# Notebook: a nanobody against a DUF4258 domain-containing protein

The target is a DUF4258 domain-containing protein from Sphingomonadales.

Target sequence: MRQATAKTVVDFKPSAERIQQTIRAIAEKDHKVFFGPHSKRRMHERGITRLDAVRVLKKGHVDGVIVPGDKVGEWKCKITGKVKGSREIGVVTIVSNGTSIFVKTVEWEDL

Starting nanobody, numbered sequentially along the chain: QVQLQESGGGLVQPGGSLRLSCTASESLSSISRMGWYRQISGKERELVARIRFYSGRTDYSDSVKGRFTITRDNTKNTVYLQMNSLKRGDTAVYYCNASVLKDDETVHIWGQGTQVTVSS

Structure prediction before any mutation:
């Protein structure tokens, strides 16, 4: 199988379907999903668990625009999905080089 | 500083129809969803219908499924709520809402509301 030429094309914006599949694949490897102090604080305040957030990354859908992150190879988007109890959460995430996820924030989607 | 402009409310008889519209200001970027919520007198504001801009997927409350339809005008930041087979229980103030991603947080922008009254 011929691979694409690696390392020369990193700025193409992924489709929603592609980034969603990438996020789901990364989320199956829990050690590749990172939470910073801000996201941990928000989750504590809101009563949303790491398990809830990871479940949404595994099964949710892209819900919004896909924009570049701060660094080359980074893409930011929000994934939404329902958790137990039928409430929906949103997980704002940066995908880095298709290999890891940094969770920027987690929020309830209902008003 | 109006970021959402609603129209289309009014008085209608049971069984009648109304069409609500909501246009988001072009200054609103990164809209992920737009939709309609309503507040029936004495109750909390509740979701009626919502459309997700990226996928086109819609959500409806059970009380309006099959009677109400939300659509989006792809050439404008406008959504419409077609309300058919209206019942007295649909009487409420209807609010447009837009969900916008700003600084890694979702911000909700609300319209001023438009009254829908279903009465003989």
């Amino acid at each position: 199988m011929r691979q694409a030429t690696a390392k020369t094309v990193v700025d193409f914006k992924p489709s929603a379907e592609r980034i969603q599949q990438t996020i789901r694949a990364i989320a199956e490897k829990d050690h590749k999903v990172f939470f910073g102090p801000h996201s941990k604080r928000r989750m504590h305040e809101r009563g949303i668990t790491r398990l809830d957030a990871v479940r949404v990354l595994k099964k949710g859908h892209v819900d919004g625009v896909i924009v570049p992150g701060d660094k080359v190879g980074e893409w930011k988007c929000k994934i939404t999905g329902k958790v137990k109890g039928s409430r929906e959460i949103g997980v704002v995430t940066i995908v880095s080089n298709g290999t890891s996820i940094f969770v920027k924030t987690v929020e309830w989607e209902d008003l | 500083q109006v970021q959402l402009q609603e129209s289309g409310g009014g008085l209608v008889q049971p069984g009648g129809s109304l069409r609500l519209s909501c246009t988001a200001s072009e200054s609103l970027s990164s809209i992920s969803r737009m939709g309609w919520y309503r507040q029936i007198s004495g109750k909390e504001r509740e979701l009626v219908a919502r459309i997700r801009f990226y996928s086109g997927r819609t959500d409806y409350s059970d009380s309006v499924k099959g009677r109400f339809t939300i659509t989006r005008d792809n050439t404008k930041n406008t959504v419409y709520l077609q309300m058919n087979s209206l019942k007295r229980g649909d009487t409420a103030v209807y609010y447009c809402n837009a969900s916008v991603l700003k600084d890694d947080e979702t911000v909700h922008i609300w319209g001023q509301g438009t009254q829908v009254t279903v009465s003989s």

The structures and binding effects described here are all computational predictions, not measurements.

## Arginines of CDR1 and CDR2

The first mutant combined two substitutions, R33->L in CDR1 and R52->H in CDR2. It underperformed the parent sequence in silico by a wide margin, so the parent was kept. In the parent, binder R33 formed salt bridges with the target's D63, E88 and E109, while binder R52 paired with D63 and E88; both also hydrogen-bonded to target T80. The mutant gave no reliable model of the complex, so its new contacts cannot be read. Leucine is uncharged and histidine is mostly neutral, so a likely reason is the loss of two positive charges facing an acidic patch. The pair does not show how much each substitution contributed.

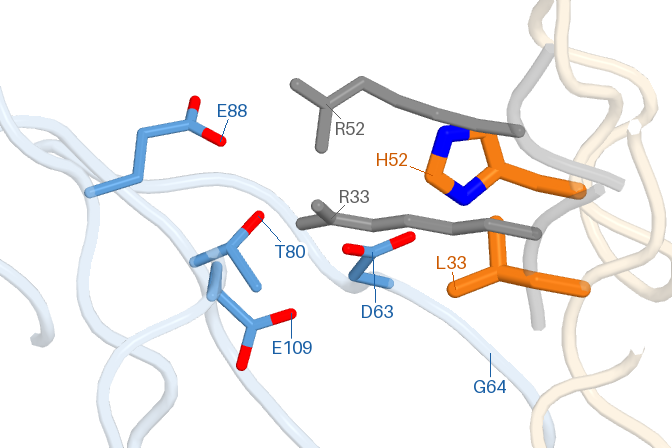
Close-up of R33->L and R52->H, with the old side chains in gray, the new ones in orange and target residues D63, G64, T80, E88 and E109 in blue. Throughout, dashed lines are the polar contacts of just the one model drawn; the text counts only contacts that most of the models share.

The next mutant carried a single CDR2 substitution, R50->K. In silico it performed on a par with the parent sequence, which stayed in place. Binder R50 had made a salt bridge with target E88; K50 was left with only a slight contact there. Lysine keeps the positive charge, which may be why weakening this contact cost so little.

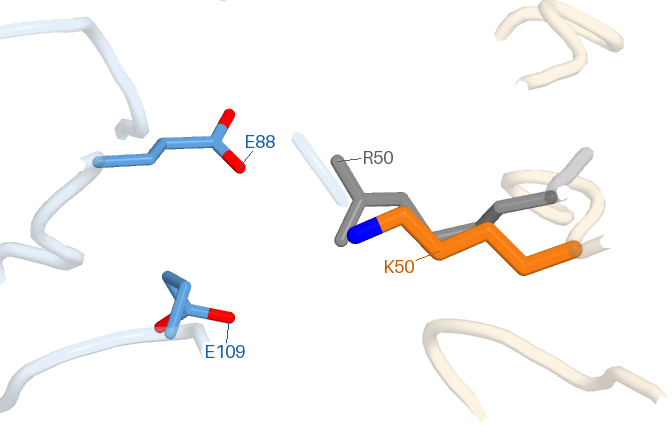
Close-up of R50->K beside target residues E88 and E109.

Two substitutions followed together: R52->Y in CDR2 and H108->V in CDR3. This mutant fell far short of the parent sequence in silico and was dropped. Binder R52 had bridged target D63 and E88 and hydrogen-bonded to T80, while binder H108 had rested against target L111, near the end of the chain. Again the complex could not be modelled reliably. Tyrosine can form hydrogen bonds but cannot replace arginine's charge beside two acids, a plausible part of the problem. Valine at 108 remains a possible contributor too.

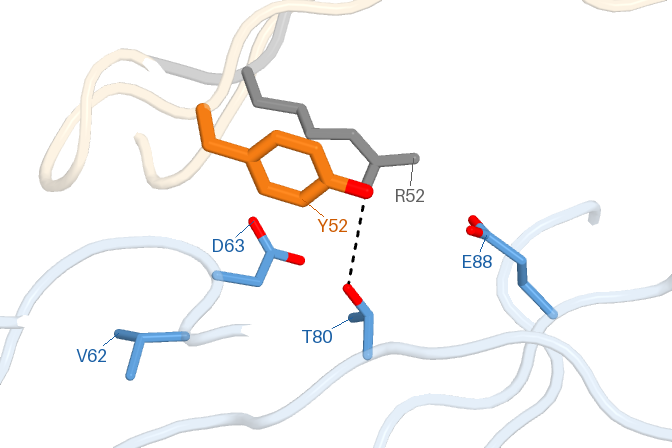
Close-up of R52->Y with target residues V62, D63, T80 and E88.

## CDR3 facing the basic patch

In CDR3, E105->D was tried alone. The mutant underperformed the parent sequence in silico, and E105 was retained. Binder E105 had hydrogen-bonded to target H38 and formed salt bridges with R42 and R46, despite sitting close to the like-charged E107. D105 kept only the bridge to R42 and still lay near E107. Elsewhere, binder S32 gained packing against target D63. Aspartate has the same charge on a shorter side chain, so reach is the probable difference: the acid no longer engaged all three basic partners.

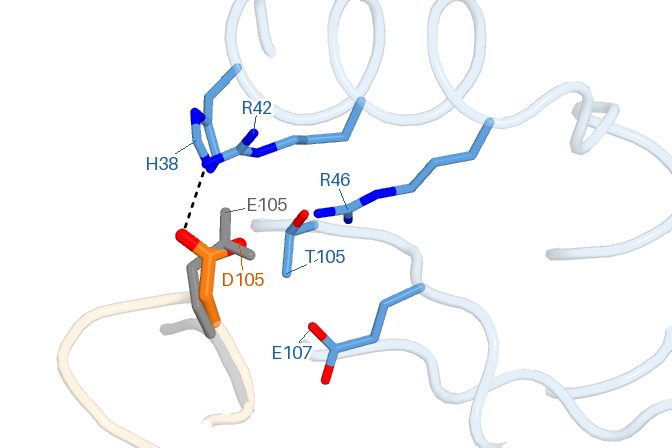
Close-up of E105->D among target residues H38, R42, R46, T105 and E107.

At the start of CDR3, N97->W replaced a small polar residue with a large aromatic one. It, too, underperformed the parent sequence in silico, and N97 stayed. Binder N97 had only grazed target L111, and W97 did no more than that. The extra bulk therefore brought no visible gain at the interface, and the contacts do not explain why the prediction worsened.

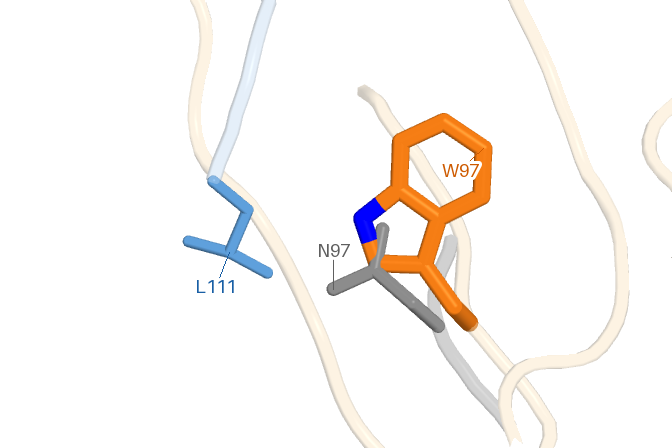
Close-up of N97->W near target residue L111.

## CDR1 and CDR2 over the D63–V65 loop

The next mutant joined S32->K in CDR1 with Y54->F in CDR2. Its predicted binding was far weaker than that of the parent sequence, which was retained. Binder S32 had made slight contact with target D63 and G64, while binder Y54 packed against A16, V62, G64 and V65. No dependable model of the mutant complex emerged. Phenylalanine keeps tyrosine's ring but loses its hydroxyl, and lysine adds length and charge. Neither change alone clearly accounts for so large a drop, and the contacts do not settle which mattered.

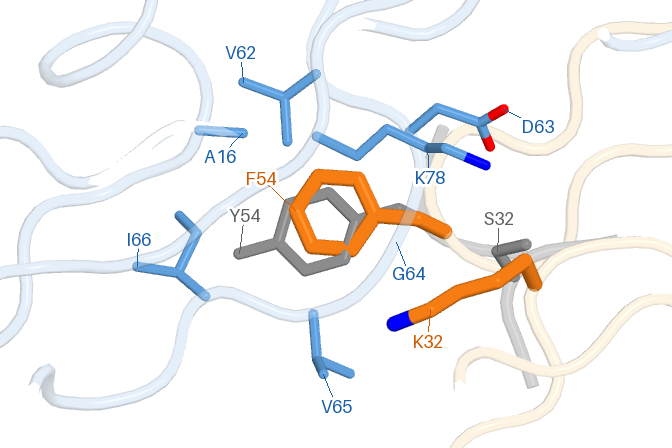
Close-up of S32->K and Y54->F with target residues A16, V62, D63, G64, V65, I66 and K78.

S32->N was then paired with D103->G in CDR3. This mutant outperformed the parent sequence in silico and became the new parent. N32 packed against target G64, and its side chain hydrogen-bonded to the backbone of V65, where S32 had made only light contact. D103 had no steady partner on the target; the backbone of G103 hydrogen-bonded to K76. The salt bridge between binder R50 and target E88 disappeared. Asparagine's polar amide suits an exposed loop backbone, which may have helped, but the two substitutions were not separated.

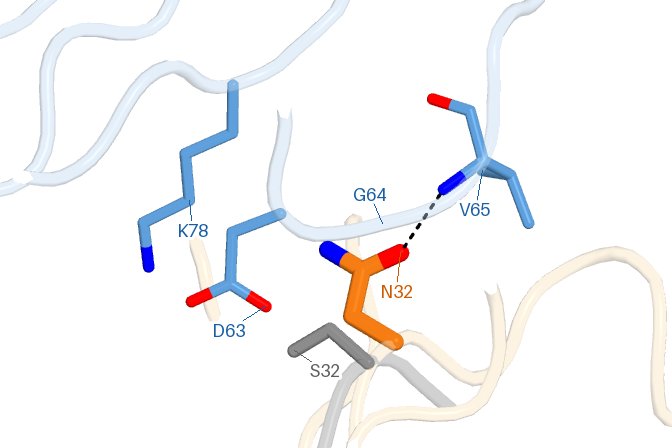
Close-up of S32->N with target residues D63, G64, V65 and K78.

From this parent, N32->I in CDR1 and T106->W in CDR3 were introduced together. The mutant underperformed in silico, and N32 and T106 were kept. I32 packed against target V65 but lost the hydrogen bond to its backbone. T106 had hydrogen-bonded to target K78 and E107; W106 instead packed against K76, C77, K78 and V92. The whole binder shifted, and R33 and R52 both lost their salt bridges with target E88. Trading polar groups for greasy bulk may have disturbed this charged, polar interface, though the share of each substitution is unknown.

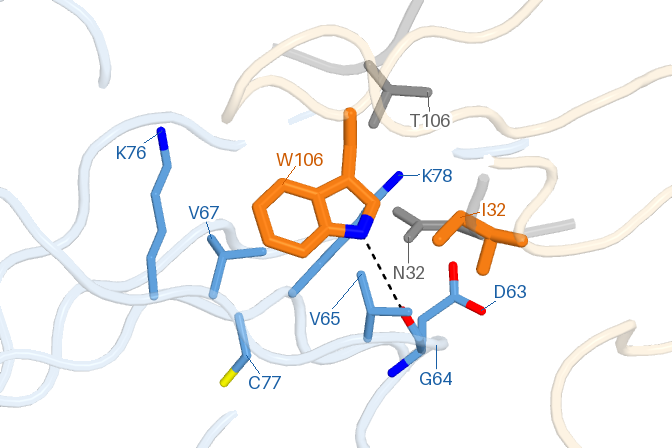
Close-up of N32->I and T106->W with target residues D63, G64, V65, V67, K76, C77 and K78.

## R33 and the CDR2 contact with A16

R33->M tested the CDR1 arginine by itself. Its in silico performance was about level with the parent sequence, and R33 was carried on. The salt bridges to target D63, E88 and E109 were gone, leaving M33 a faint contact with E109. At the same time, binder R50 regained its salt bridge with E88 and its side chain hydrogen-bonded to the backbone of E109, while R52 packed against D63. These neighboring arginines may have compensated for the missing charge.

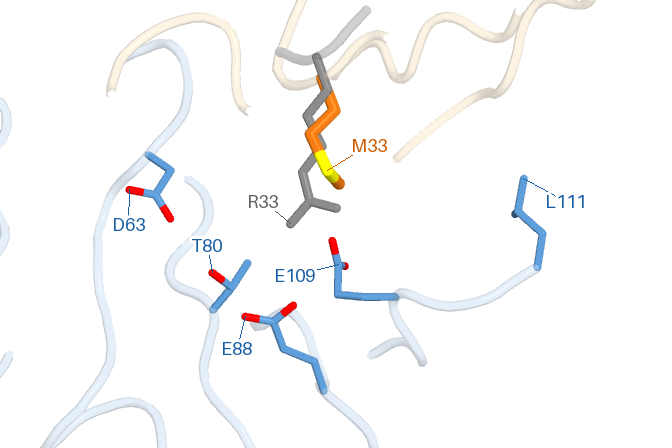
Close-up of R33->M with target residues D63, T80, E88, E109 and L111.

In CDR2, Y54->L was made alone. The mutant outperformed the parent sequence in silico, and L54 was carried forward. Y54 had packed against target A16, G64 and I66 in this parent; L54 packed against A16 and V62. Other contacts appeared as well: binder R50 with E88 as a salt bridge, R52 against D63, and L101 against V65. A compact, greasy leucine suits the small nonpolar side chains of A16 and V62, which may explain the gain.

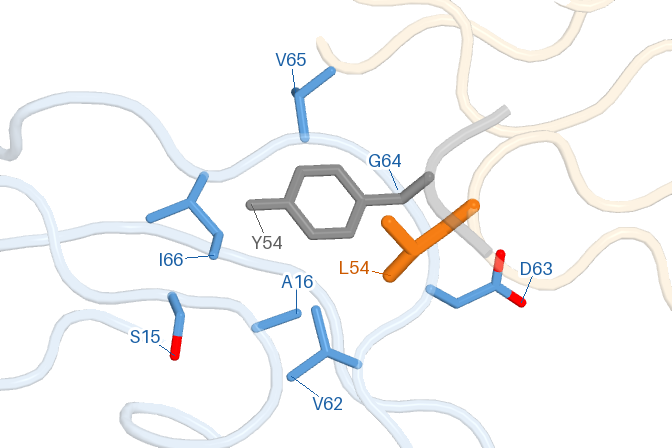
Close-up of Y54->L with target residues S15, A16, V62, D63, G64, V65 and I66.

## Facing K76, K104 and D63

I31->S in CDR1 and D104->V in CDR3 came next, as a pair. They left the mutant far behind the parent sequence in silico, and both were discarded. Binder D104 had formed salt bridges with target K76 and K104; V104 could only pack against K104. S31 stayed at the margin, barely meeting G64 and V65. N32 lost its hydrogen bond to the V65 backbone, L101 its packing on V65, and E105 its packing on T105. Removing a negative charge between two lysines is the likeliest cause, though I31->S was never isolated.

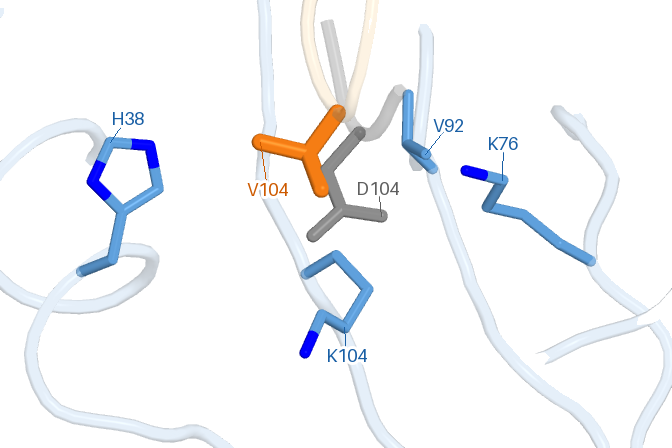
Close-up of D104->V with target residues H38, K76, V92 and K104.

Two CDR2 substitutions were then combined, R52->F and L54->R. The mutant underperformed the parent sequence in silico, so R52 and L54 remained. F52 still packed against target D63 but gave up the salt bridges with D63 and E88. R54 packed against A16, G64 and I66, and its backbone hydrogen-bonded to that of D63. Binder R33 lost its bridges to D63 and E88 and came near the like-charged K78, even as R33 and R50 gained hydrogen bonds to the backbone of L111. The pair moved charge away from the acids and onto a largely nonpolar patch, a plausible reason for the decline.

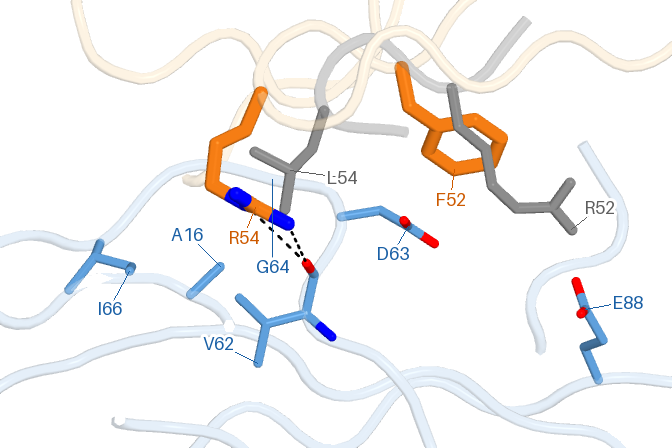
Close-up of R52->F and L54->R with target residues A16, V62, D63, G64, I66 and E88.

The next pair was R52->I in CDR2 and G103->D in CDR3, the latter restoring the starting residue. This mutant also underperformed in silico, leaving the parent sequence unchanged. I52 barely reached target D63 and made no salt bridge. D103 lost the backbone hydrogen bond to K76. Binder N32 and R33 gained packing on D63, and R33 a hydrogen bond to T80, but L101 and E105 lost packing on V65 and T105. An uncharged side chain facing D63 and E88 may be part of the cause; the effect of D103 cannot be separated from it.

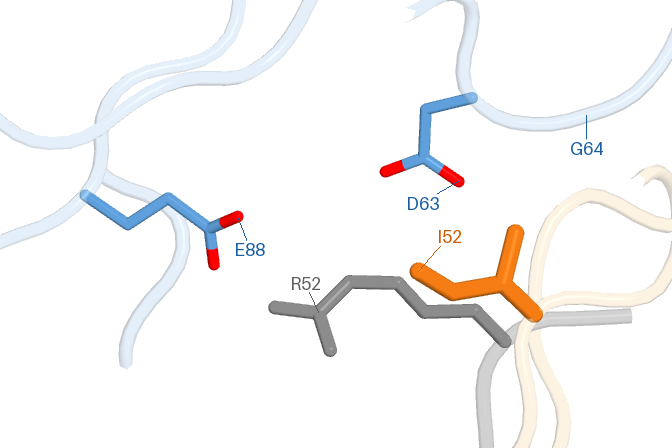
Close-up of R52->I with target residues D63, G64 and E88.

## CDR2 away from the contact surface

F53->L, also in CDR2, was tested alone. It outperformed the parent sequence in silico, and L53 entered the new parent. Neither F53 nor L53 had a steady contact with the target, and the one recorded change, at binder L101, was a loss of packing on V65. The contacts therefore do not explain the improvement. An effect within the nanobody itself is possible, but nothing here demonstrates it.

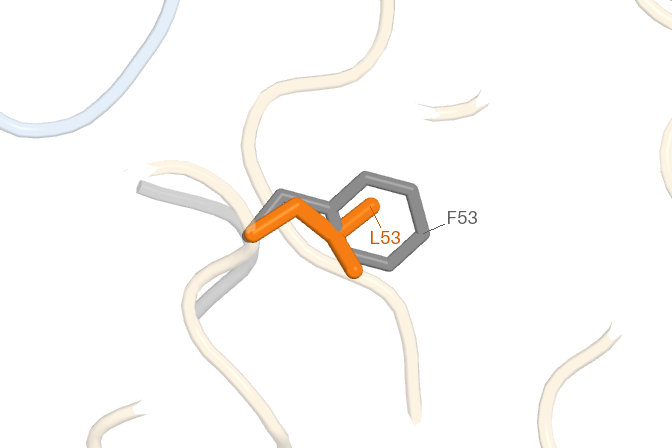
Close-up of F53->L, where no target residue is close enough to be drawn.

## Return to R33 and D104

R33->I again removed the CDR1 arginine. This mutant underperformed the parent sequence in silico, and R33 was retained. The salt bridges with target D63, E88 and E109 gave way to a marginal contact between I33 and E109. M33 had shown almost the same losses without a predicted penalty, so missing charge alone is not a full explanation. Isoleucine is branched and stiffer than methionine, which may matter, although the two were tested in different parents.

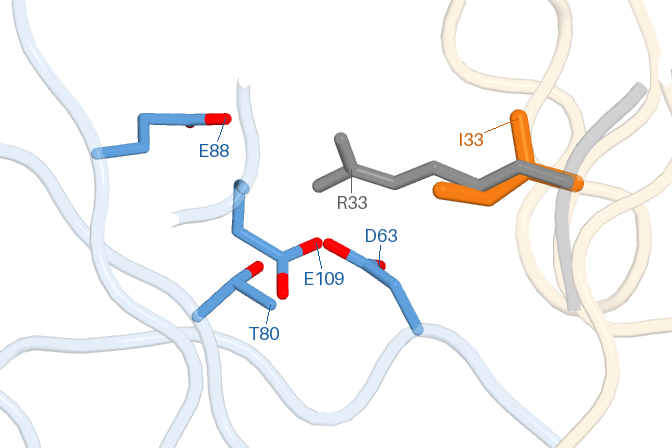
Close-up of R33->I with target residues D63, T80, E88 and E109.

Another pair joined L54->Q in CDR2 with D104->L in CDR3. It underperformed the parent sequence in silico by a large margin and was rejected. Q54 packed against target G64 and V65 but no longer against A16 or V62. L104 still packed against K104 but lost the salt bridges with K76 and K104, and E105 lost its packing on T105. As with V104, a greasy side chain could not answer the two lysines' charge, the likelier source of the large drop; Q54 may have added to it.

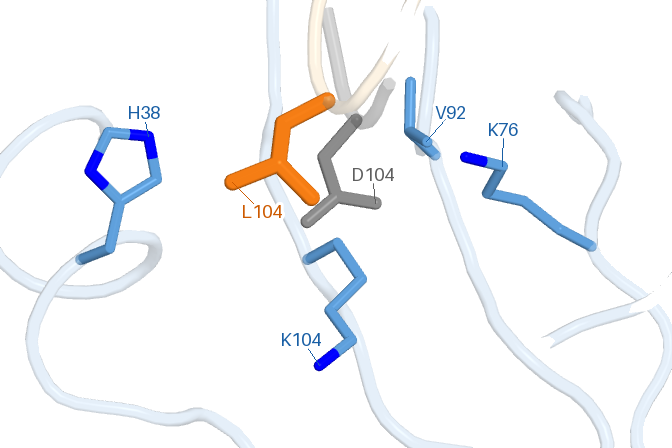
Close-up of D104->L with target residues H38, K76, V92 and K104.

## The resulting complex

The best design carries S32->N, F53->L, Y54->L and D103->G, and it far outperforms the starting nanobody in silico.

Final nanobody: QVQLQESGGGLVQPGGSLRLSCTASESLSSINRMGWYRQISGKERELVARIRLLSGRTDYSDSVKGRFTITRDNTKNTVYLQMNSLKRGDTAVYYCNASVLKGDETVHIWGQGTQVTVSS

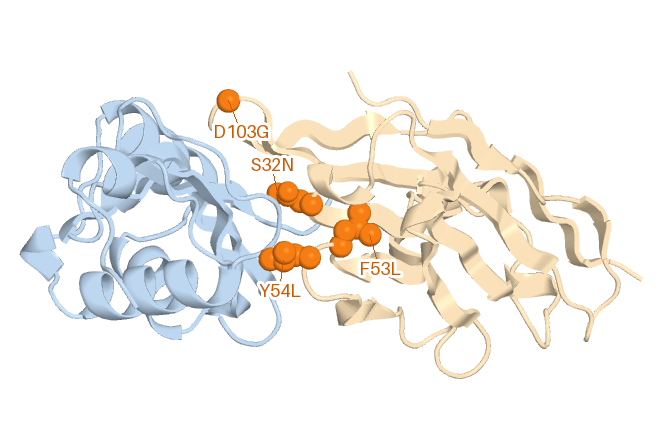
The whole final complex, with the target in pale blue, the binder in pale orange and the side chains that differ from the start as orange spheres.

## What this target wants from a binder

The predictions favor a binder that matches charge on two sides. Toward target D63, E88 and E109 it should present positive side chains. Arginine at 52 is the safest choice: histidine, tyrosine, phenylalanine and isoleucine all accompanied losses, though always beside a second substitution. Position 50 accepts lysine. Position 33 is less strict, since methionine was tolerated but isoleucine was not.

Toward the basic residues, acids are favored. E105 needs glutamate's length to engage H38, R42 and R46. D104 faces K76 and K104, and both nonpolar replacements there came with large predicted losses, again in pairs.

Between these regions, position 54 favors leucine against A16 and V62; arginine and glutamine appeared only in losing pairs. Asparagine at 32 can meet the V65 backbone, and glycine at 103 allows a backbone hydrogen bond to K76, but their benefit was shown only together. Leucine at 53 is favored for reasons the contacts do not reveal.

T106, which hydrogen-bonds to K78 and E107, is best left alone, as is N97, where added bulk brought no new contact. Y37, H108 and W110 pack against L111, but their individual importance remains untested. Above all, the predictions advise against putting uncharged side chains where a salt bridge is available, unless that exact change has been checked.